Designing a minibinder against ferrous iron transport protein A

The binder covers a patch of bacterial ferrous iron transport protein A made of several strands, a proline-containing loop and nearby stretches of helix. The surface mixes nonpolar side chains with arginines, acidic residues and a histidine.

The target sequence is: MSHPAEPIHRDAISPDRVPRAREDHVAEAPVSLASLEVGATARVVSVDAEGPAGRRLQDLGFVPGTLVEVRRRAPLGDPVEFELRGTHLCLRRGEAARIRVRRA

The starting design, an 89-residue helical minibinder, is: FEELVEELIEAIKQGASLTTFSEYLMEILFLFHEIVKEDPSKAEELKKQMQRIVDVYAEHREKYEAEIVKDAIEAFMESVDRFLEALAQ

Here is the predicted structure of the unmutated complex.
Amino acid sequence: MSHPAEPIHRDAISPDRVPRAREDHVAEAPVSLASLEVGATARVVSVDAEGPAGRRLQDLGFVPGTLVEVRRRAPLGDPVEFELRGTHLCLRRGEAARIRVRRA
Amino acid sequence: FEELVEELIEAIKQGASLTTFSEYLMEILFLFHEIVKEDPSKAEELKKQMQRIVDVYAEHREKYEAEIVKDAIEAFMESVDRFLEALAQ
């Protein structure tokens, strides 16, 4: 069973901290998932591809709110491996570019 | 290299998870690049073994949510071709 209660923020140390980036980024426009560097994490905003391509990405878990990590990039930059909901999967950069995210 | 390909092939036959599939593909691709960079004459043999993954997937396609695995395999093989083209430069 996937983690439906994730992403409960499990903050082990400081619940009243003020994360500077989060407070200032409310007006940030979503960016392409393909533009993020290895090691980055982001939350899905939407998938720009209409029709079968968009539905396919959504079925894989690329839906609003899902946390995605960029795990590895092949030596020439394509394909790229991502992690979401404990699953690893590879996408072409062109497919990842259709996924709009905000840095987490 | 050949051991990783055989392991992925067996995993495909058994309906491997997307995570298992992705991890093997990436490791095979990284190792392919390392080997061929040191000895380009091995490129055809290694690419032939990578093509076996495509063929086995096609035989077991109905066990999968076919399109995402197909897309990953195609991206994988395109990366192989692009790397070989870059070496020929």
């Amino acid at each position: 069973m996937s983690h439906p209660a994730e992403p409960i923020h499990r903050d082990a140390i400081s619940p009243d901290r003020v994360p500077r980036a989060r407070e200032d980024h409310v007006a940030e426009a979503p960016v392409s998932l393909a533009s993020l560097e290895v090691g980055a994490t982001a939350r899905v905003v939407s998938v720009d591809a209409e029709g079968p391509a968009g539905r396919r990405l959504q079925d894989l878990g690329f839906v609003p709110g899902t946390l995605v990590e960029v795990r590895r990039r092949a030596p020439l930059g394509d394909p790229v491996e991502f992690e979401l909901r404990g699953t690893h999967l590879c996408l072409r950069r062109g497919e990842a570019a259709r996924i709009r995210v905000r840095r987490a | 290299f050949e051991e990783l390909v055989e392991e992925l092939i067996e995993a495909i036959k058994q309906g491997a998870s997307l995570t298992t599939f992705s991890e093997y593909l990436m490791e095979i691709l990284f190792l392919f690049h390392e080997i061929v960079k040191e000895d380009p004459s091995k490129a055809e043999e290694l690419k032939k073994q990578m093509q076996r993954i495509v063929d086995v997937y096609a035989e077991h396609r109905e066990k999968y949510e076919a399109e995402i695995v197909k897309d990953a395999i195609e991206a994988f093989m395109e990366s192989v071709d692009r790397f070989l083209e870059a070496l020929a430069q």

The binder's second helix lies across target Arg72, Glu81, His88 and Cys90 and reaches the loop at Ala74 and Pro75. Its fourth helix meets target Arg56, Leu60, Leu76, Asp78 and Arg92. All structures and binding effects here are computed predictions, and none has been measured. Each trial makes one substitution in the running best, initially the starting design.

Trial 1 changes binder isoleucine 68 to proline, in the fourth helix, where the isoleucine rests against target Leu60. Predicted affinity is about the same, and the starting design stays. Proline still touches Leu60, so its ring may supply enough nonpolar surface, despite its usual cost to a helix.

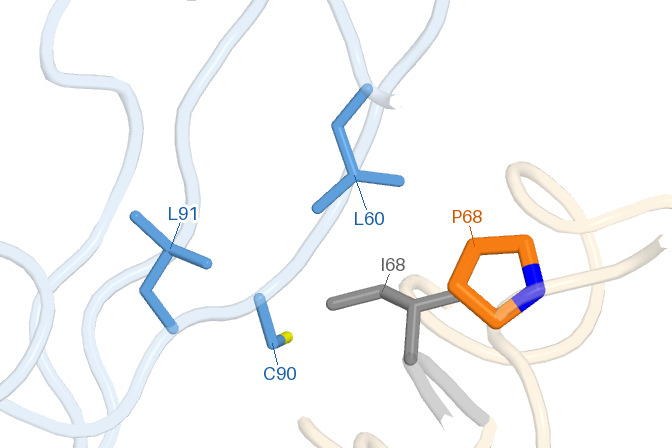
Isoleucine 68 to proline, with the old side chain in gray, the new one in orange, and target Leu60, Cys90 and Leu91 in blue. Here and below, any dashes link polar atoms that lie close in one sampled model; the text goes by what most predictions agree on, which may be fewer bonds.

Trial 2 changes aspartate 71 to glutamate. This fourth-helix aspartate forms a salt bridge with target Arg56 and lies near the like charge of target Glu95. Binding is predicted to be essentially unchanged, and the substitution is set aside. The glutamate pairs with target Arg92 instead, still near Glu95, while binder Phe83 leaves target Leu76. One salt bridge seems to replace another.

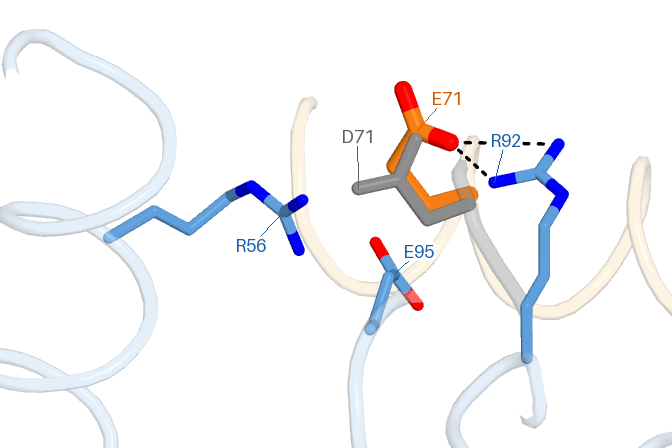
Aspartate 71 to glutamate, with target Arg56, Arg92 and Glu95.

Trial 3 changes phenylalanine 76 to leucine, at a fourth-helix position with no consistent target contact. The design is expected to bind about as well as before, so phenylalanine stays. Leucine does not engage the target either. Elsewhere, binder Glu27 gains a salt bridge with target Arg72 and binder Leu18 leaves target Thr87, with no evident net effect.

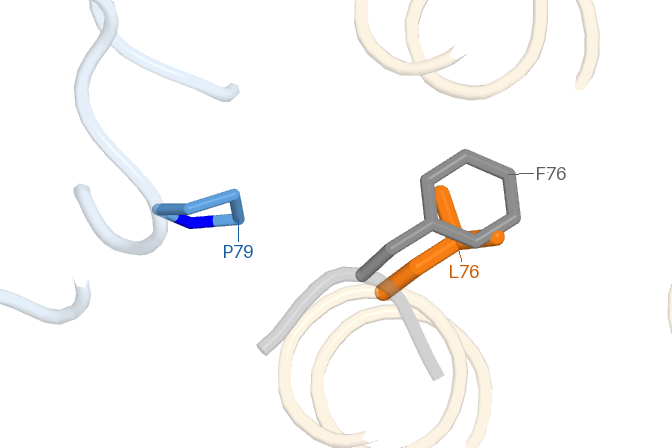
Phenylalanine 76 to leucine, with target Pro79.

Trial 4 changes glutamate 67 to aspartate, shortening a fourth-helix side chain that lies against target Arg56 and pairs with its charge. This is predicted to improve binding, and it becomes the running best. Asp67 has no stable target contact in this model, but binder Ala72 and Phe76 now meet target Pro79, and binder His33 reaches target Leu76. Salt bridges from binder Asp71 and Glu74 are lost, as is the contact of binder Leu18 with target Thr87. The shorter acid may let the binder settle closer to the nonpolar loop.

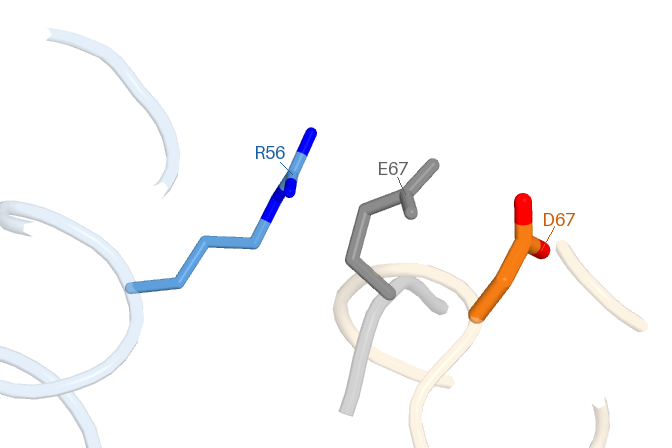
Glutamate 67 to aspartate, with target Arg56.

Trial 5 changes glutamate 78 to aspartate, further along the same helix. In the running best, this glutamate has no lasting contact with the target. Predicted affinity is lower, so glutamate is kept. The aspartate forms a salt bridge with target Arg92, but the loop contacts just gained by binder His33, Ala72 and Phe76 disappear. That packing is probably worth more than the charge pair.

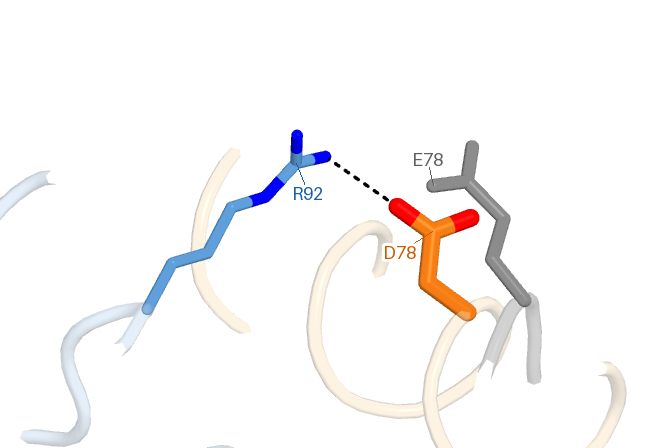
Glutamate 78 to aspartate, with target Arg92 and the old binder laid onto the new pose.

Trial 6 changes threonine 19 to glutamine in the second helix. The threonine sits against target His88 and hydrogen-bonds to its backbone, and the two main chains also bond to each other. The substitution is expected to hurt binding badly and is dropped. The binder can no longer be placed reliably on the target. A short, hydroxyl-bearing side chain may allow a close approach that the longer glutamine cannot.

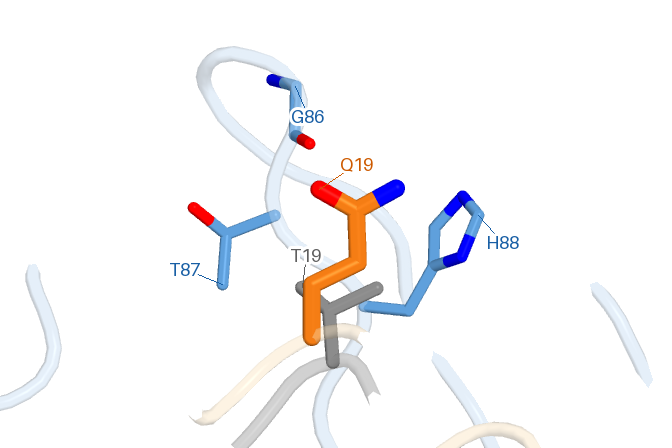
Threonine 19 to glutamine, with target Gly86, Thr87 and His88.

Trial 7 changes phenylalanine 76 to methionine, now that the ring lies against target Leu76 and Pro79. Predicted affinity hardly moves, and the running best stands. Methionine only grazes Pro79, and binder Ala72, Ser79 and Phe83 lose loop contacts. New contacts may compensate: binder Met26 reaches target Arg73, binder Ala75 meets target Pro79, and binder Asp71 makes a backbone hydrogen bond to target Arg92.

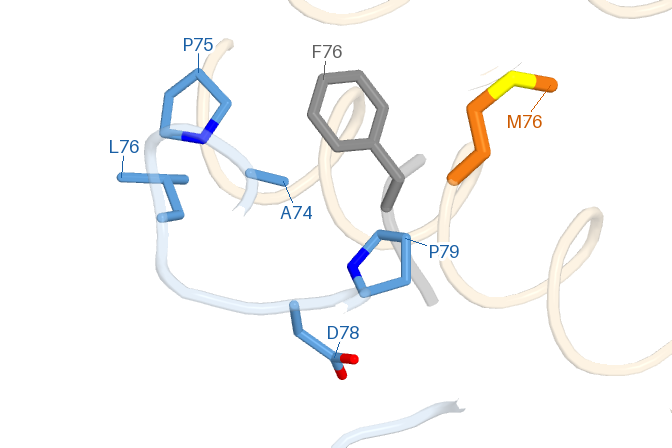
Phenylalanine 76 to methionine, with target Ala74, Pro75, Leu76, Asp78 and Pro79.

Trial 8 changes phenylalanine 30 to tryptophan, where the second helix presses the ring against target Pro75. The result is expected to be a weaker binder and is not kept. Tryptophan touches target Ala74 and Pro75 and hydrogen-bonds to the backbone of target Arg73. Although other contacts also form, binder Leu29 and Ala72 leave target Pro79, and binder His33 leaves target Leu76. The larger ring appears to unsettle the fit around the loop.

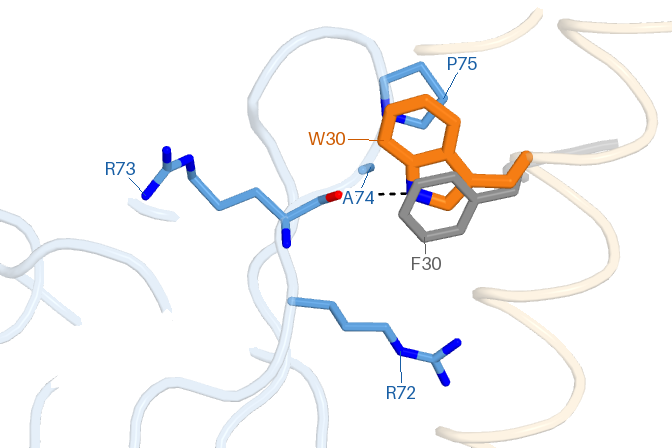
Phenylalanine 30 to tryptophan, with target Arg72, Arg73, Ala74 and Pro75.

Trial 9 changes glutamate 27 to arginine, reversing the charge of a second-helix residue with no persistent target contact. This is predicted to boost binding greatly, and Arg27 joins Asp67 in the running best. The arginine has no steady partner either. Binder Leu18 and Leu25 gain contacts with target Thr87 and Cys90, respectively, while binder Ser22 and Met26 lose theirs with target Leu89 and Glu81. These shifts do not explain so large an effect. Longer-range electrostatics may contribute.

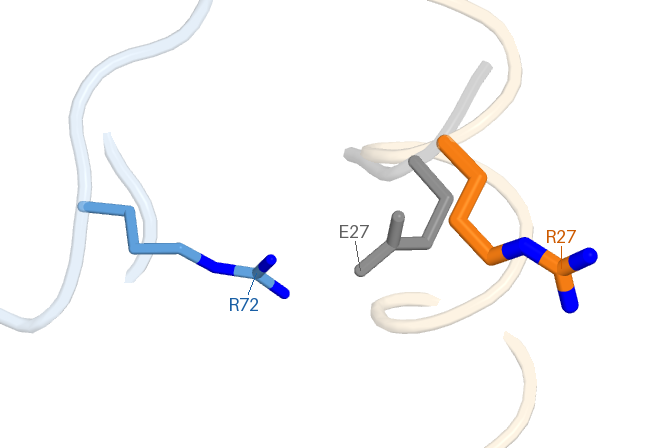
Glutamate 27 to arginine, with target Arg72.

Trial 10 changes glutamate 23 to aspartate, one helical turn away, where the glutamate just brushes target Arg72. Predicted affinity is much lower, and glutamate stays. The aspartate makes a salt bridge with Arg72 and a hydrogen bond to target His88, but sits close to target Glu81. Among other shifts, binder Leu25, His33 and Tyr64 lose contacts with target Cys90, Leu76 and Arg56, respectively. Repulsion and lost packing plausibly outweigh the new bonds.

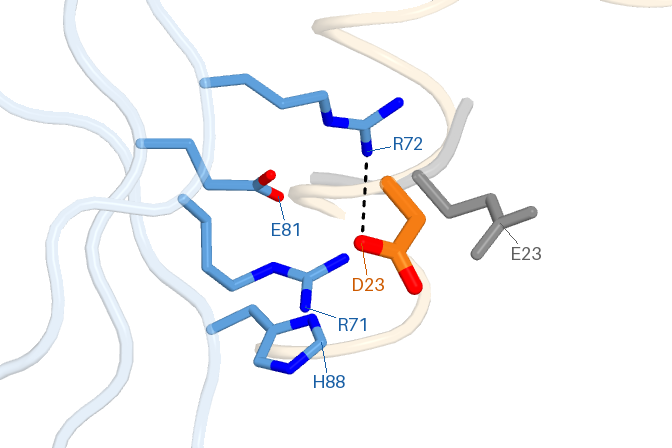
Glutamate 23 to aspartate, with target Arg71, Arg72, Glu81 and His88.

Trial 11 changes phenylalanine 30 to tyrosine, adding a hydroxyl to the ring that rests on target Pro75. This is predicted to impair binding severely and is discarded. No dependable bound arrangement emerges, so contacts cannot show why. The site may lack room or a partner for the hydroxyl.

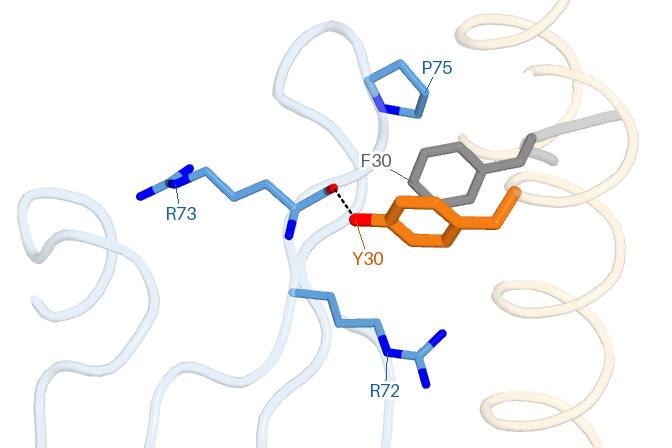
Phenylalanine 30 to tyrosine, with target Arg72, Arg73 and Pro75.

Trial 12 changes phenylalanine 30 to arginine, replacing the same ring on target Pro75 with a flexible, charged chain. The design is expected to be a far weaker binder, so phenylalanine remains. Its placement on the target is again uncertain. Target Arg72 and Arg73 could repel the arginine, but all three replacements add length and a polar group, suggesting that the site prefers a plain nonpolar ring.

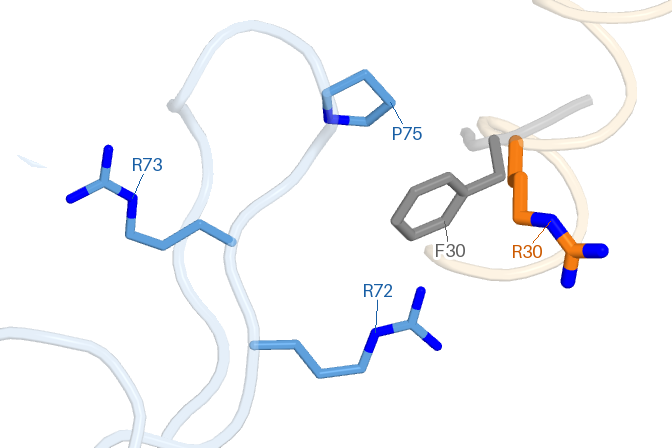
Phenylalanine 30 to arginine, with target Arg72, Arg73 and Pro75.

Trial 13 changes alanine 75 to isoleucine in the fourth helix, where the alanine tucks against target Asp78 and Arg92. The substitution is predicted to diminish binding sharply and is rejected. Isoleucine touches target Pro79, Leu91 and Arg92, and some contacts form elsewhere, but binder Leu25, His33 and Tyr64 lose the same packing as in trial 10. The branched side chain probably wedges the binder into a poorer position.

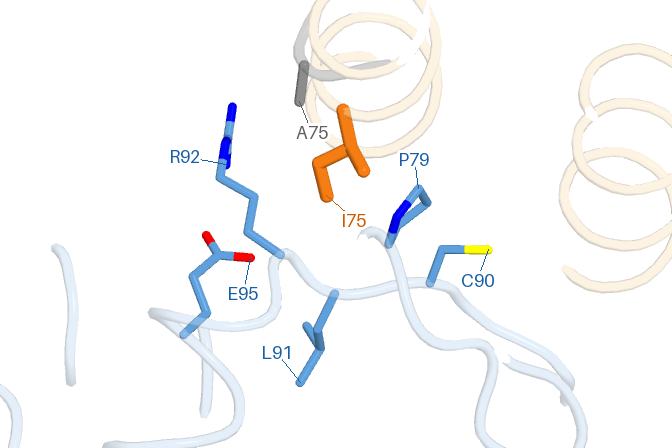
Alanine 75 to isoleucine, with target Pro79, Cys90, Leu91, Arg92 and Glu95 and the old binder laid onto the new pose.

Trial 14 changes aspartate 67 to glutamate, restoring the original residue. In the running best, the aspartate now lies against target Arg56 and forms a salt bridge with it. Predicted affinity is far lower, so aspartate stays. The model gives no trustworthy complex to inspect, but the direction agrees with trial 4. Since both residues carry the same charge, length is the likely distinction.

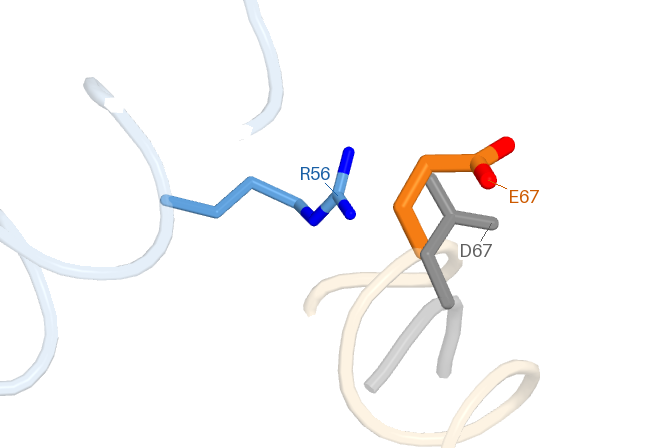
Aspartate 67 to glutamate, with target Arg56.

Trial 15 changes leucine 18 to threonine, early in the second helix, where the leucine leans on target Thr87. This is expected to help binding and is carried into the running best. Threonine only lightly touches target His88, and no other contacts change, so the gain has no clear structural explanation. A smaller, polar residue may suit this edge of the interface.

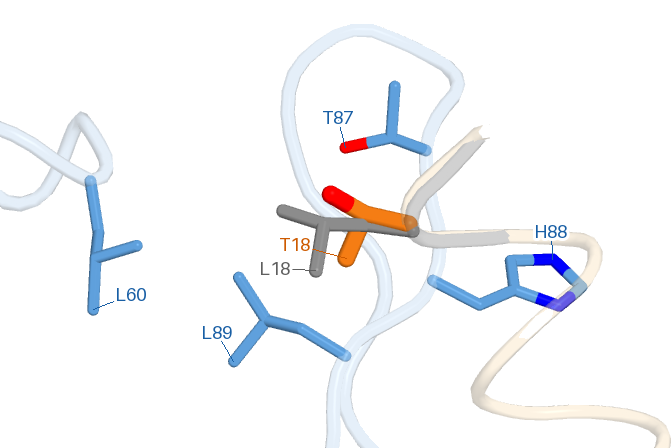
Leucine 18 to threonine, with target Leu60, Thr87, His88 and Leu89.

Trial 16 changes arginine 27 to aspartate, at a position that still has no regular target contact. The result is expected to be a much weaker binder, and arginine is retained. The aspartate forms a salt bridge with target Arg72, and the second helix gains other contacts. On the fourth helix, however, Tyr64 leaves target Asp59 and Leu60, and Phe76 leaves target Pro75. An acid here may draw the binder toward Arg72 at the expense of packing elsewhere, which would also fit arginine's advantage over glutamate.

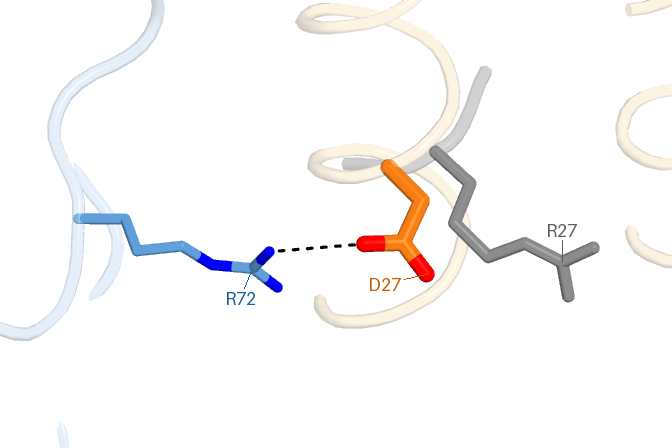
Arginine 27 to aspartate, with target Arg72.

The best design overall comes from trial 15 and combines leucine 18 to threonine, glutamate 27 to arginine and glutamate 67 to aspartate. Its predicted affinity is far higher than that of the starting design, and its interface is modelled with confidence.

Its sequence is: FEELVEELIEAIKQGASTTTFSEYLMRILFLFHEIVKEDPSKAEELKKQMQRIVDVYAEHREKYEADIVKDAIEAFMESVDRFLEALAQ

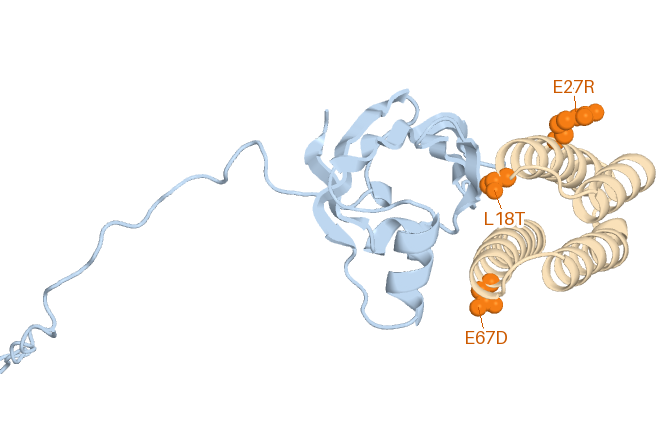
The final complex, with the target in pale blue, the binder in pale orange, and the side chains that differ from the start as orange spheres.

The predictions favor a binder whose two contacting helices fit closely around the target loop at Pro75, Leu76 and Pro79, using binder Leu29, Phe30, His33, Ala72, Phe76, Ser79 and Phe83. On the second helix, they favor phenylalanine at 30, threonine at 19 against target His88, threonine over leucine at 18, glutamate over aspartate at 23, and arginine over either acid at 27. Binder Ser22, Leu25 and Met26 also cover the target strands, although no trial tests them.

On the fourth helix, the predictions favor a short acid at 67 beside target Arg56, a small residue at 75, and glutamate over aspartate at 78, while binder Tyr64 and Ile68 cover target Leu60. Positions 68, 71 and 76 tolerate the replacements tried. The changes to avoid are larger or more polar side chains at 30, added bulk at 19 or 75, and new salt bridges or hydrogen bonds that come at the cost of packing across the interface.